# Reshaping an antibody interface with dephospho-CoA kinase

The target was a bacterial dephospho-CoA kinase.

Target sequence: MLKVGLTGGIGAGKSEVSRLLDAYGAVIVDADKIAREVVEPGTPGLAAVVAEFGEDVLTPDGSLDRPKLGSVVFADSGRLAALNAIVHPLVGERSAELERLAEESDGAAVVVHDVPLLAENGLAPLYDLVLVVDASPKTQLDRLVRLRGMTEDDASARMAAQASREERLALADIVIGNDGPVEELEARVREVWDELRRRADEA

Starting antibody Fv, numbered sequentially along each chain: VH: EVQLVQSGAEVKKPGSSVKVSCKASGYTFDYSSIHWVRQAPGQGLEWIGEIMTERGYTNYNQKFKDRATLTVDKSTSTAYMELSSLRSEDTAVYYCARREIYFNELRGLDIWGQGTLVTVSS VL: DIQMTQSPSSVSASVGDRVTITCKASQGIIDQLAWYQQKPGKSPKLLIYAGHKLQSGVPSRFSDSGSGTDFTLTISSLQPEDFATYFCQQSRGLPWTFGGGTKVEIK

All structures and outcomes described here were computed, not measured.

## VH loops along the target surface

The first variant was VH Glu54Val/Asn104Tyr. VH Glu54 had formed a salt bridge with target Lys3, and VH Asn104 a hydrogen bond with target Asp32. The replacements greatly loosened the predicted grip, so the starting design remained the current lead.

VH Val54 only grazed target Leu126, while VH Tyr104 lay against target Ala31 and His88. VH Arg99 also lost its bond to the backbone of target Asn121, and VH Leu106 left target Glu120. Either the missing charge pair or the bulky new ring could have been responsible.

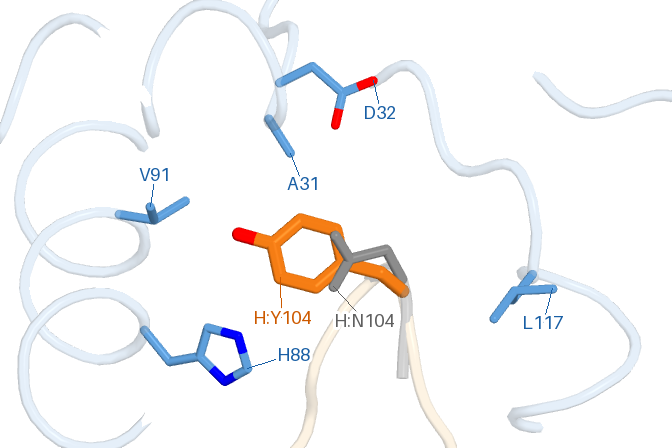
VH Asn104Tyr is shown with the old side chain in gray, the new one in orange, and target Ala31, Asp32 and His88 among the residues in blue. Dashes in these pictures mark polar contacts in a single prediction; the text follows the consensus of the predictions, so the two can differ.

VH Tyr57Leu/VL Leu54Ile changed a tyrosine that rested on target Pro125 and a leucine that brushed target Ser77, Gly78 and Ala81. It yielded a binder predicted to hold far less firmly than the current lead. The complex could not be modelled reliably, leaving no contacts to explain the result.

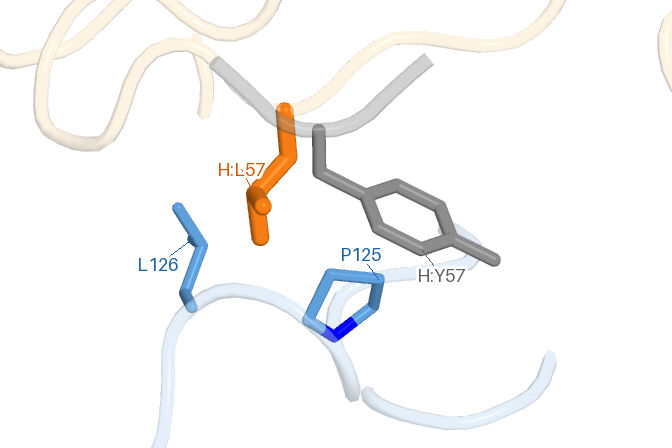
VH Tyr57Leu is shown beside target Pro125 and Leu126.

Next came VH Leu106Glu/Arg107Thr, in CDR-H3. The leucine had lain against target Glu120 and Asn121, and the arginine had hydrogen-bonded to target His88. The prediction was a large regression from the current lead, with no dependable binding pose. A new carboxylate near target Glu120 might have been repelled, but this remained conjecture, inseparable from the removal of the arginine.

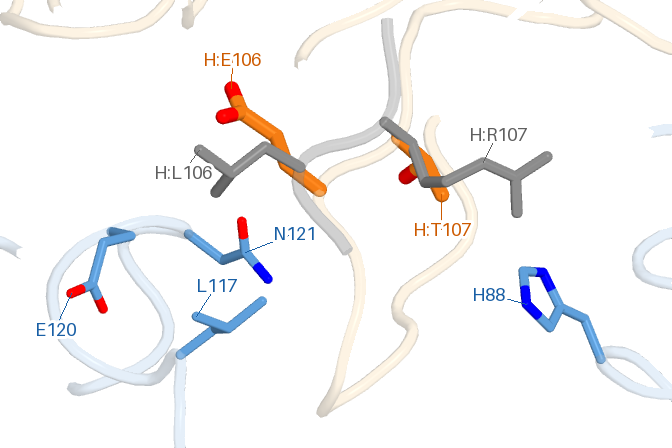
VH Leu106Glu/Arg107Thr is shown with target His88, Leu117, Glu120 and Asn121.

## CDR-L1 and the middle of CDR-H3

VL Ile30Leu altered a side chain that sat against target Ala161. Set against the current lead, this variant was a stronger predicted binder, and it was carried forward.

The leucine touched the same alanine, so no new partner accounted for the gain. Leucine branches one carbon farther from the backbone than isoleucine, which may have let the same nonpolar volume fit more comfortably.

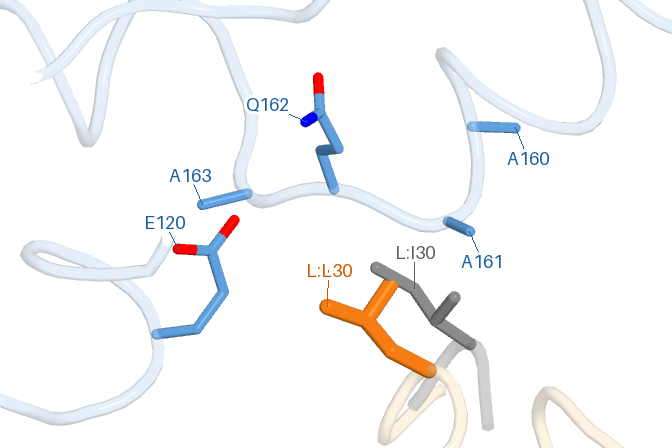
VL Ile30Leu is shown near target Ala160, Ala161, Gln162 and Ala163.

VH Ile101Leu/Phe103Pro followed. In the current lead, the isoleucine contacted target Leu123 and Leu126, and the phenylalanine contacted target Ala31, His113 and Val115. The computed verdict was an improved binder, and both replacements joined VL Leu30 in the current lead.

VH Leu101 kept the isoleucine's partners. VH Pro103 retained the contact with target Val115, and its backbone now hydrogen-bonded to that of target Leu117. VH Asn104 also settled against target Pro116, and VL Ser56 against target Ala81. Proline restricts backbone rotation and may have held the loop in a shape suited to this pairing, although neither replacement was tested alone.

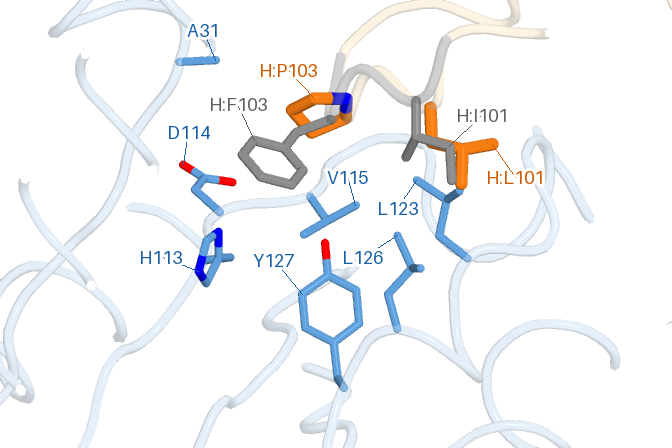
VH Ile101Leu/Phe103Pro is shown with target Ala31, His113, Val115, Leu123 and Leu126.

## Polar contacts with target Glu120, Asp128 and Asp32

VL Gln32Arg replaced a glutamine that hydrogen-bonded to the backbone of target Glu120. Predicted association was strongly disfavored relative to the current lead.

The arginine leaned on target Glu120 but made neither that bond nor a salt bridge. Opposite charges need suitable geometry to pair, and the shorter amide was probably better placed to reach the backbone.

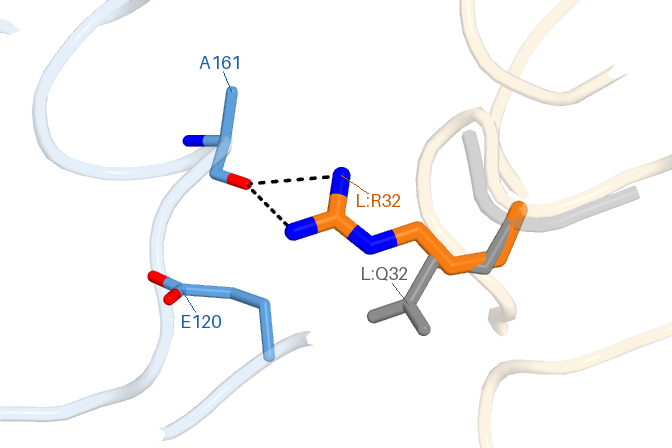
VL Gln32Arg is shown with target Glu120 and Ala161.

The binder was then altered by VH Arg55Val. The arginine had lain along target Leu126 and Tyr127, hydrogen-bonded to their backbones and formed a salt bridge with target Asp128. The predicted grip stayed about as it was, and the current lead was kept.

The valine touched only target Leu126. VH Leu106 gained contact with target Glu120, while VH Leu101 lost target Leu126 and VH Tyr102 lost target Val91. The contacts did not explain so little change. Perhaps the arginine's bonds barely repaid the cost of shedding water and immobilizing a long side chain.

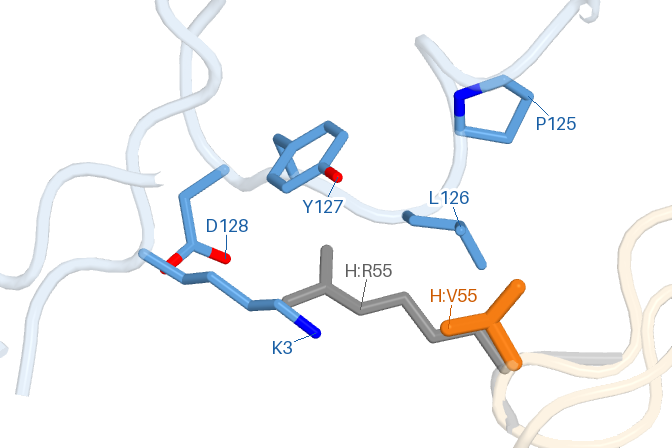
VH Arg55Val is shown near target Leu126, Tyr127 and Asp128.

VH Asn104Thr exchanged the residue that bonded to target Asp32 and rested on target Pro116. The resulting binder was expected to hold about as firmly as the current lead and was not adopted.

Threonine stayed against the proline but gave up the hydrogen bond. That bond therefore seemed dispensable when a small polar residue preserved the fit.

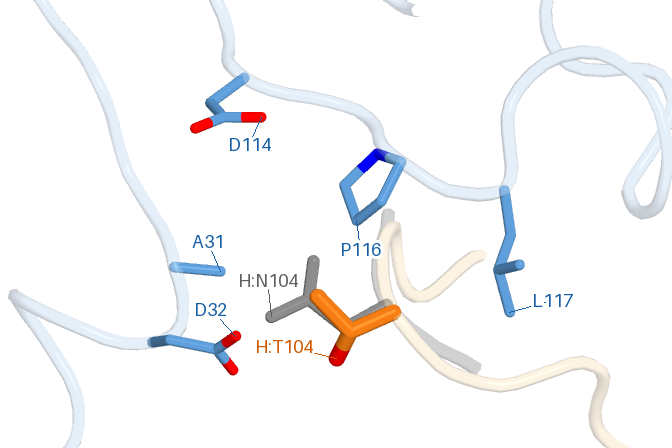
VH Asn104Thr is shown with target Asp32, Pro116 and Leu117.

VL Gln32Tyr returned to the glutamine bonded to the backbone of target Glu120. In the prediction, this was a steep step down from the current lead.

Like arginine, tyrosine touched target Glu120 without bonding to its backbone. VH Glu105 gained a hydrogen bond to target His88, but VH Tyr102 parted from target Val91 and VL Ser56 from target Ala81. Such different replacements sharing one outcome suggested that the glutamine's bond, or its smaller size, mattered.

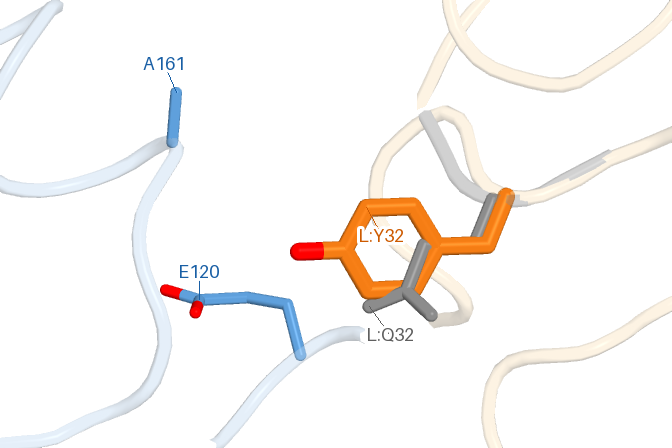
VL Gln32Tyr is shown beside target Glu120 and Ala161.

## Around target His88, Ala161 and Lys3

VH Arg107Gly removed the side chain that hydrogen-bonded to target His88. Beside the current lead, this variant was a much weaker binder in the model.

Glycine made no consistent contact with the target. VH Met52 also lost target Leu126, although VH Leu106 gained target Glu120. The missing reach to the histidine was a likely cause, and glycine may also have made the loop too flexible.

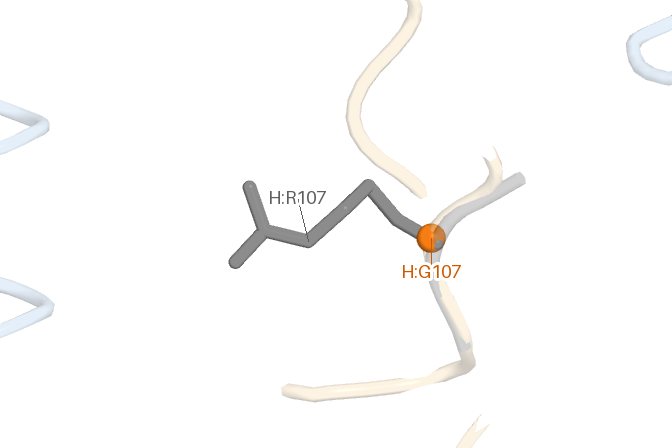
VH Arg107Gly is shown with the old binder laid onto the new pose and no target residue near enough to draw.

VH Arg107Gly/VL Leu30Ile combined the same replacement opposite target His88 with a reversion of the leucine on target Ala161. The computed verdict was a badly impaired binder relative to the current lead.

The glycine again found no stable partner, and the isoleucine still touched the alanine. New contacts from VH Glu105 to target His88 and from VH Leu106 to target Glu120 apparently could not compensate. Since the glycine alone had caused a large decline, the reversion's share was unclear.

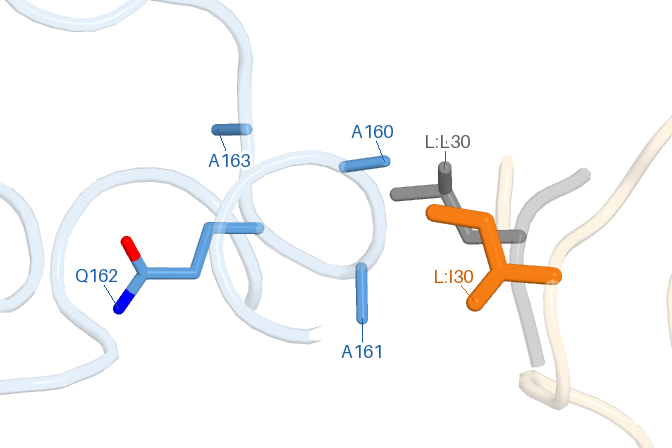
VL Leu30Ile is shown with target Ala160, Ala161, Gln162 and Ala163.

VH Glu54Arg/VL Leu30Phe reversed the charge paired with target Lys3 and enlarged the residue on target Ala161. Modelled association was far less favorable than for the current lead.

VH Arg54 found a salt bridge with target Glu99 but placed its positive charge near target Lys3. Nearby, VH Met52 no longer rested on target Leu126, nor VH Arg55 on target Leu126 and Tyr127. VL Phe30 spread across target Ala160, Ala161 and Gln162. Repulsion plausibly unsettled CDR-H2, though the phenylalanine's effect could not be separated out.

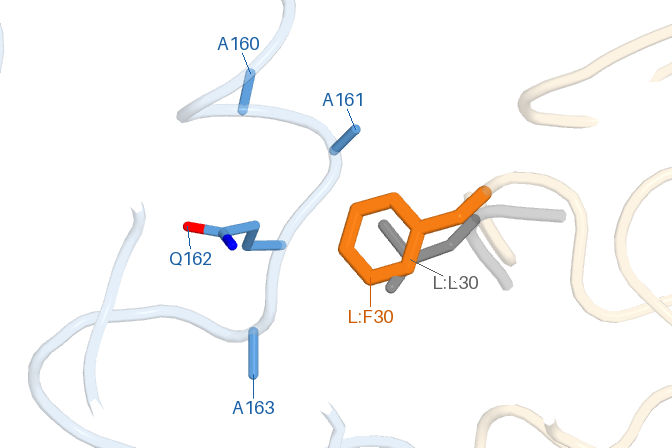
VL Leu30Phe is shown against target Ala160, Ala161, Gln162 and Ala163.

## CDR-H3 beside target Asn121 and His88

In VH Arg99Asn/Asn104Val, the outgoing arginine had hydrogen-bonded to the side chain and backbone of target Asn121, and the outgoing asparagine had contacted target Asp32 and Pro116. The predicted grip became much looser than that of the current lead.

VH Asn99 made no lasting contact, VH Val104 lay against target His88, and the binding pose shifted. VH Arg107 now engaged target Asn121, while VH Arg55 lost its packing against target Leu126 and Tyr127, and VH Tyr102 left target His88. Asparagine was probably too short to anchor the loop from VH position 99, but the valine may have contributed.

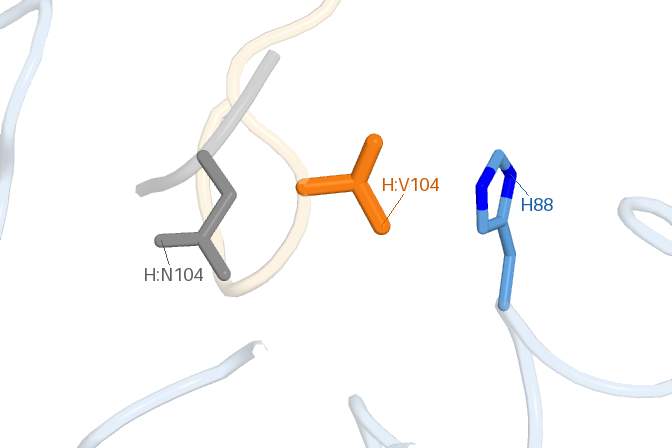
VH Asn104Val is shown near target His88, with the old binder laid onto the new pose.

VH Glu105Arg/VL Leu54Arg replaced a glutamate whose backbone bonded to target Asn121 and a leucine that touched target Ser77. It gave a binder expected to grip far less firmly than the current lead. No trustworthy arrangement of the complex emerged, so added positive charge and bulk were only possible explanations.

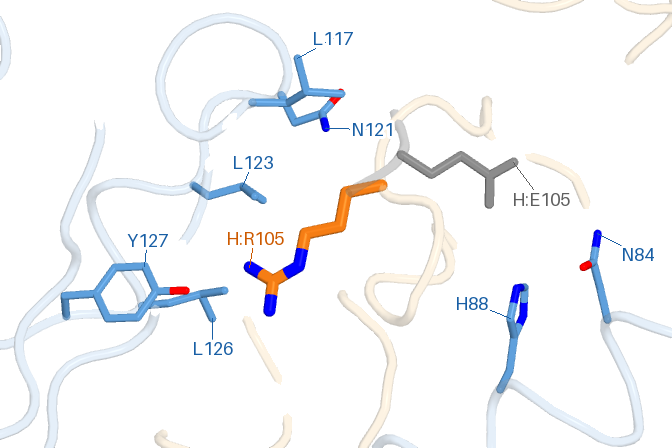
VH Glu105Arg is shown among target Asn84, His88, Leu117 and Asn121.

VH Glu54Ala/Pro103Phe changed the partner of target Lys3 and the proline that met target Val115 and the backbone of target Leu117. The prediction marked a regression from the current lead.

VH Ala54 scarcely reached target Leu126. VH Phe103 lay against target His88 and Val91, without the backbone bond, while VH Tyr102 lost target Val91 and VH Leu106 gained target Glu120. Losing the salt bridge, the backbone pairing or both could have explained the decline.

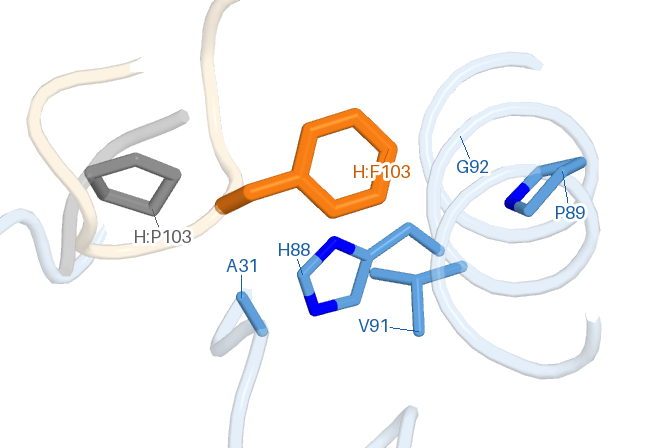
VH Pro103Phe is shown near target Ala31, His88 and Val91, with the old binder laid onto the new pose.

VH Arg107Trp put an aromatic side chain in place of the arginine bonded to target His88. Compared with the current lead, the variant was a far weaker predicted binder.

Tryptophan rested on the histidine without hydrogen-bonding to it, and VH Leu106 gained target Glu120. Together with the glycine result, this suggested that the position depended on arginine's bonding or charge, which bulk could not supply.

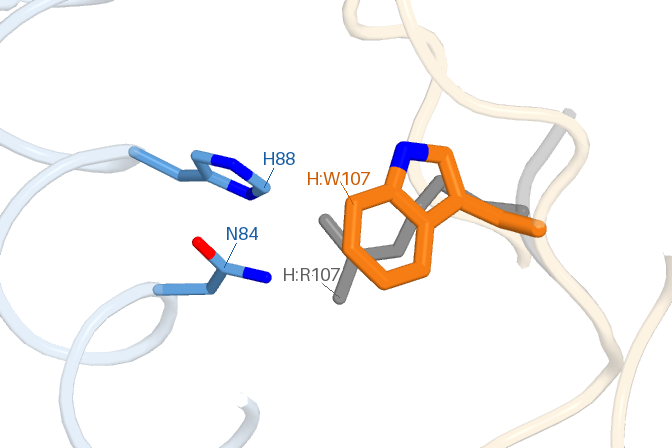
VH Arg107Trp is shown with target Asn84 and His88.

## The whole interface

The best design carried VH Ile101Leu/Phe103Pro and VL Ile30Leu. It was predicted to bind far better than the starting antibody, with a confidently modelled interface.

Final sequence: VH: EVQLVQSGAEVKKPGSSVKVSCKASGYTFDYSSIHWVRQAPGQGLEWIGEIMTERGYTNYNQKFKDRATLTVDKSTSTAYMELSSLRSEDTAVYYCARRELYPNELRGLDIWGQGTLVTVSS VL: DIQMTQSPSSVSASVGDRVTITCKASQGILDQLAWYQQKPGKSPKLLIYAGHKLQSGVPSRFSDSGSGTDFTLTISSLQPEDFATYFCQQSRGLPWTFGGGTKVEIK

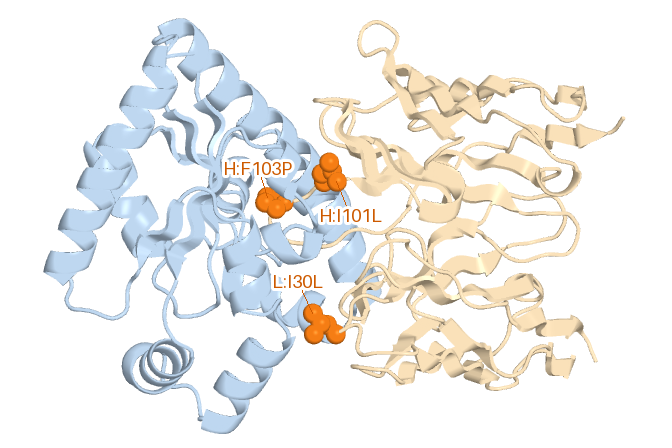
The final complex is shown with the target in pale blue, the binder in pale orange and the side chains that differ from the start as orange spheres.

The predictions favored modest changes of shape around preserved polar contacts. They preferred leucine to isoleucine at VL 30, against target Ala161. They also favored the combination of VH Leu101, against target Leu123 and Leu126, and VH Pro103, paired with the backbone of target Leu117.

The clearest polar preferences were VL Gln32 for the backbone of target Glu120 and VH Arg107 for target His88. VH Glu54 opposite target Lys3 and VH Arg99 at target Asn121 also appeared worth keeping, as, less certainly, did VH Tyr57, Glu105 and Leu106, although all of these were changed only alongside another replacement. VH 55 tolerated valine and VH 104 threonine, so not every polar bond seemed essential.

The predictions argued against trading the hydrogen bonds of VL Gln32 or VH Arg107 for bulk, and against removing the latter side chain. More tentatively, they disfavored positive charge beside target Lys3 and more hydrophobic residues at VH 104.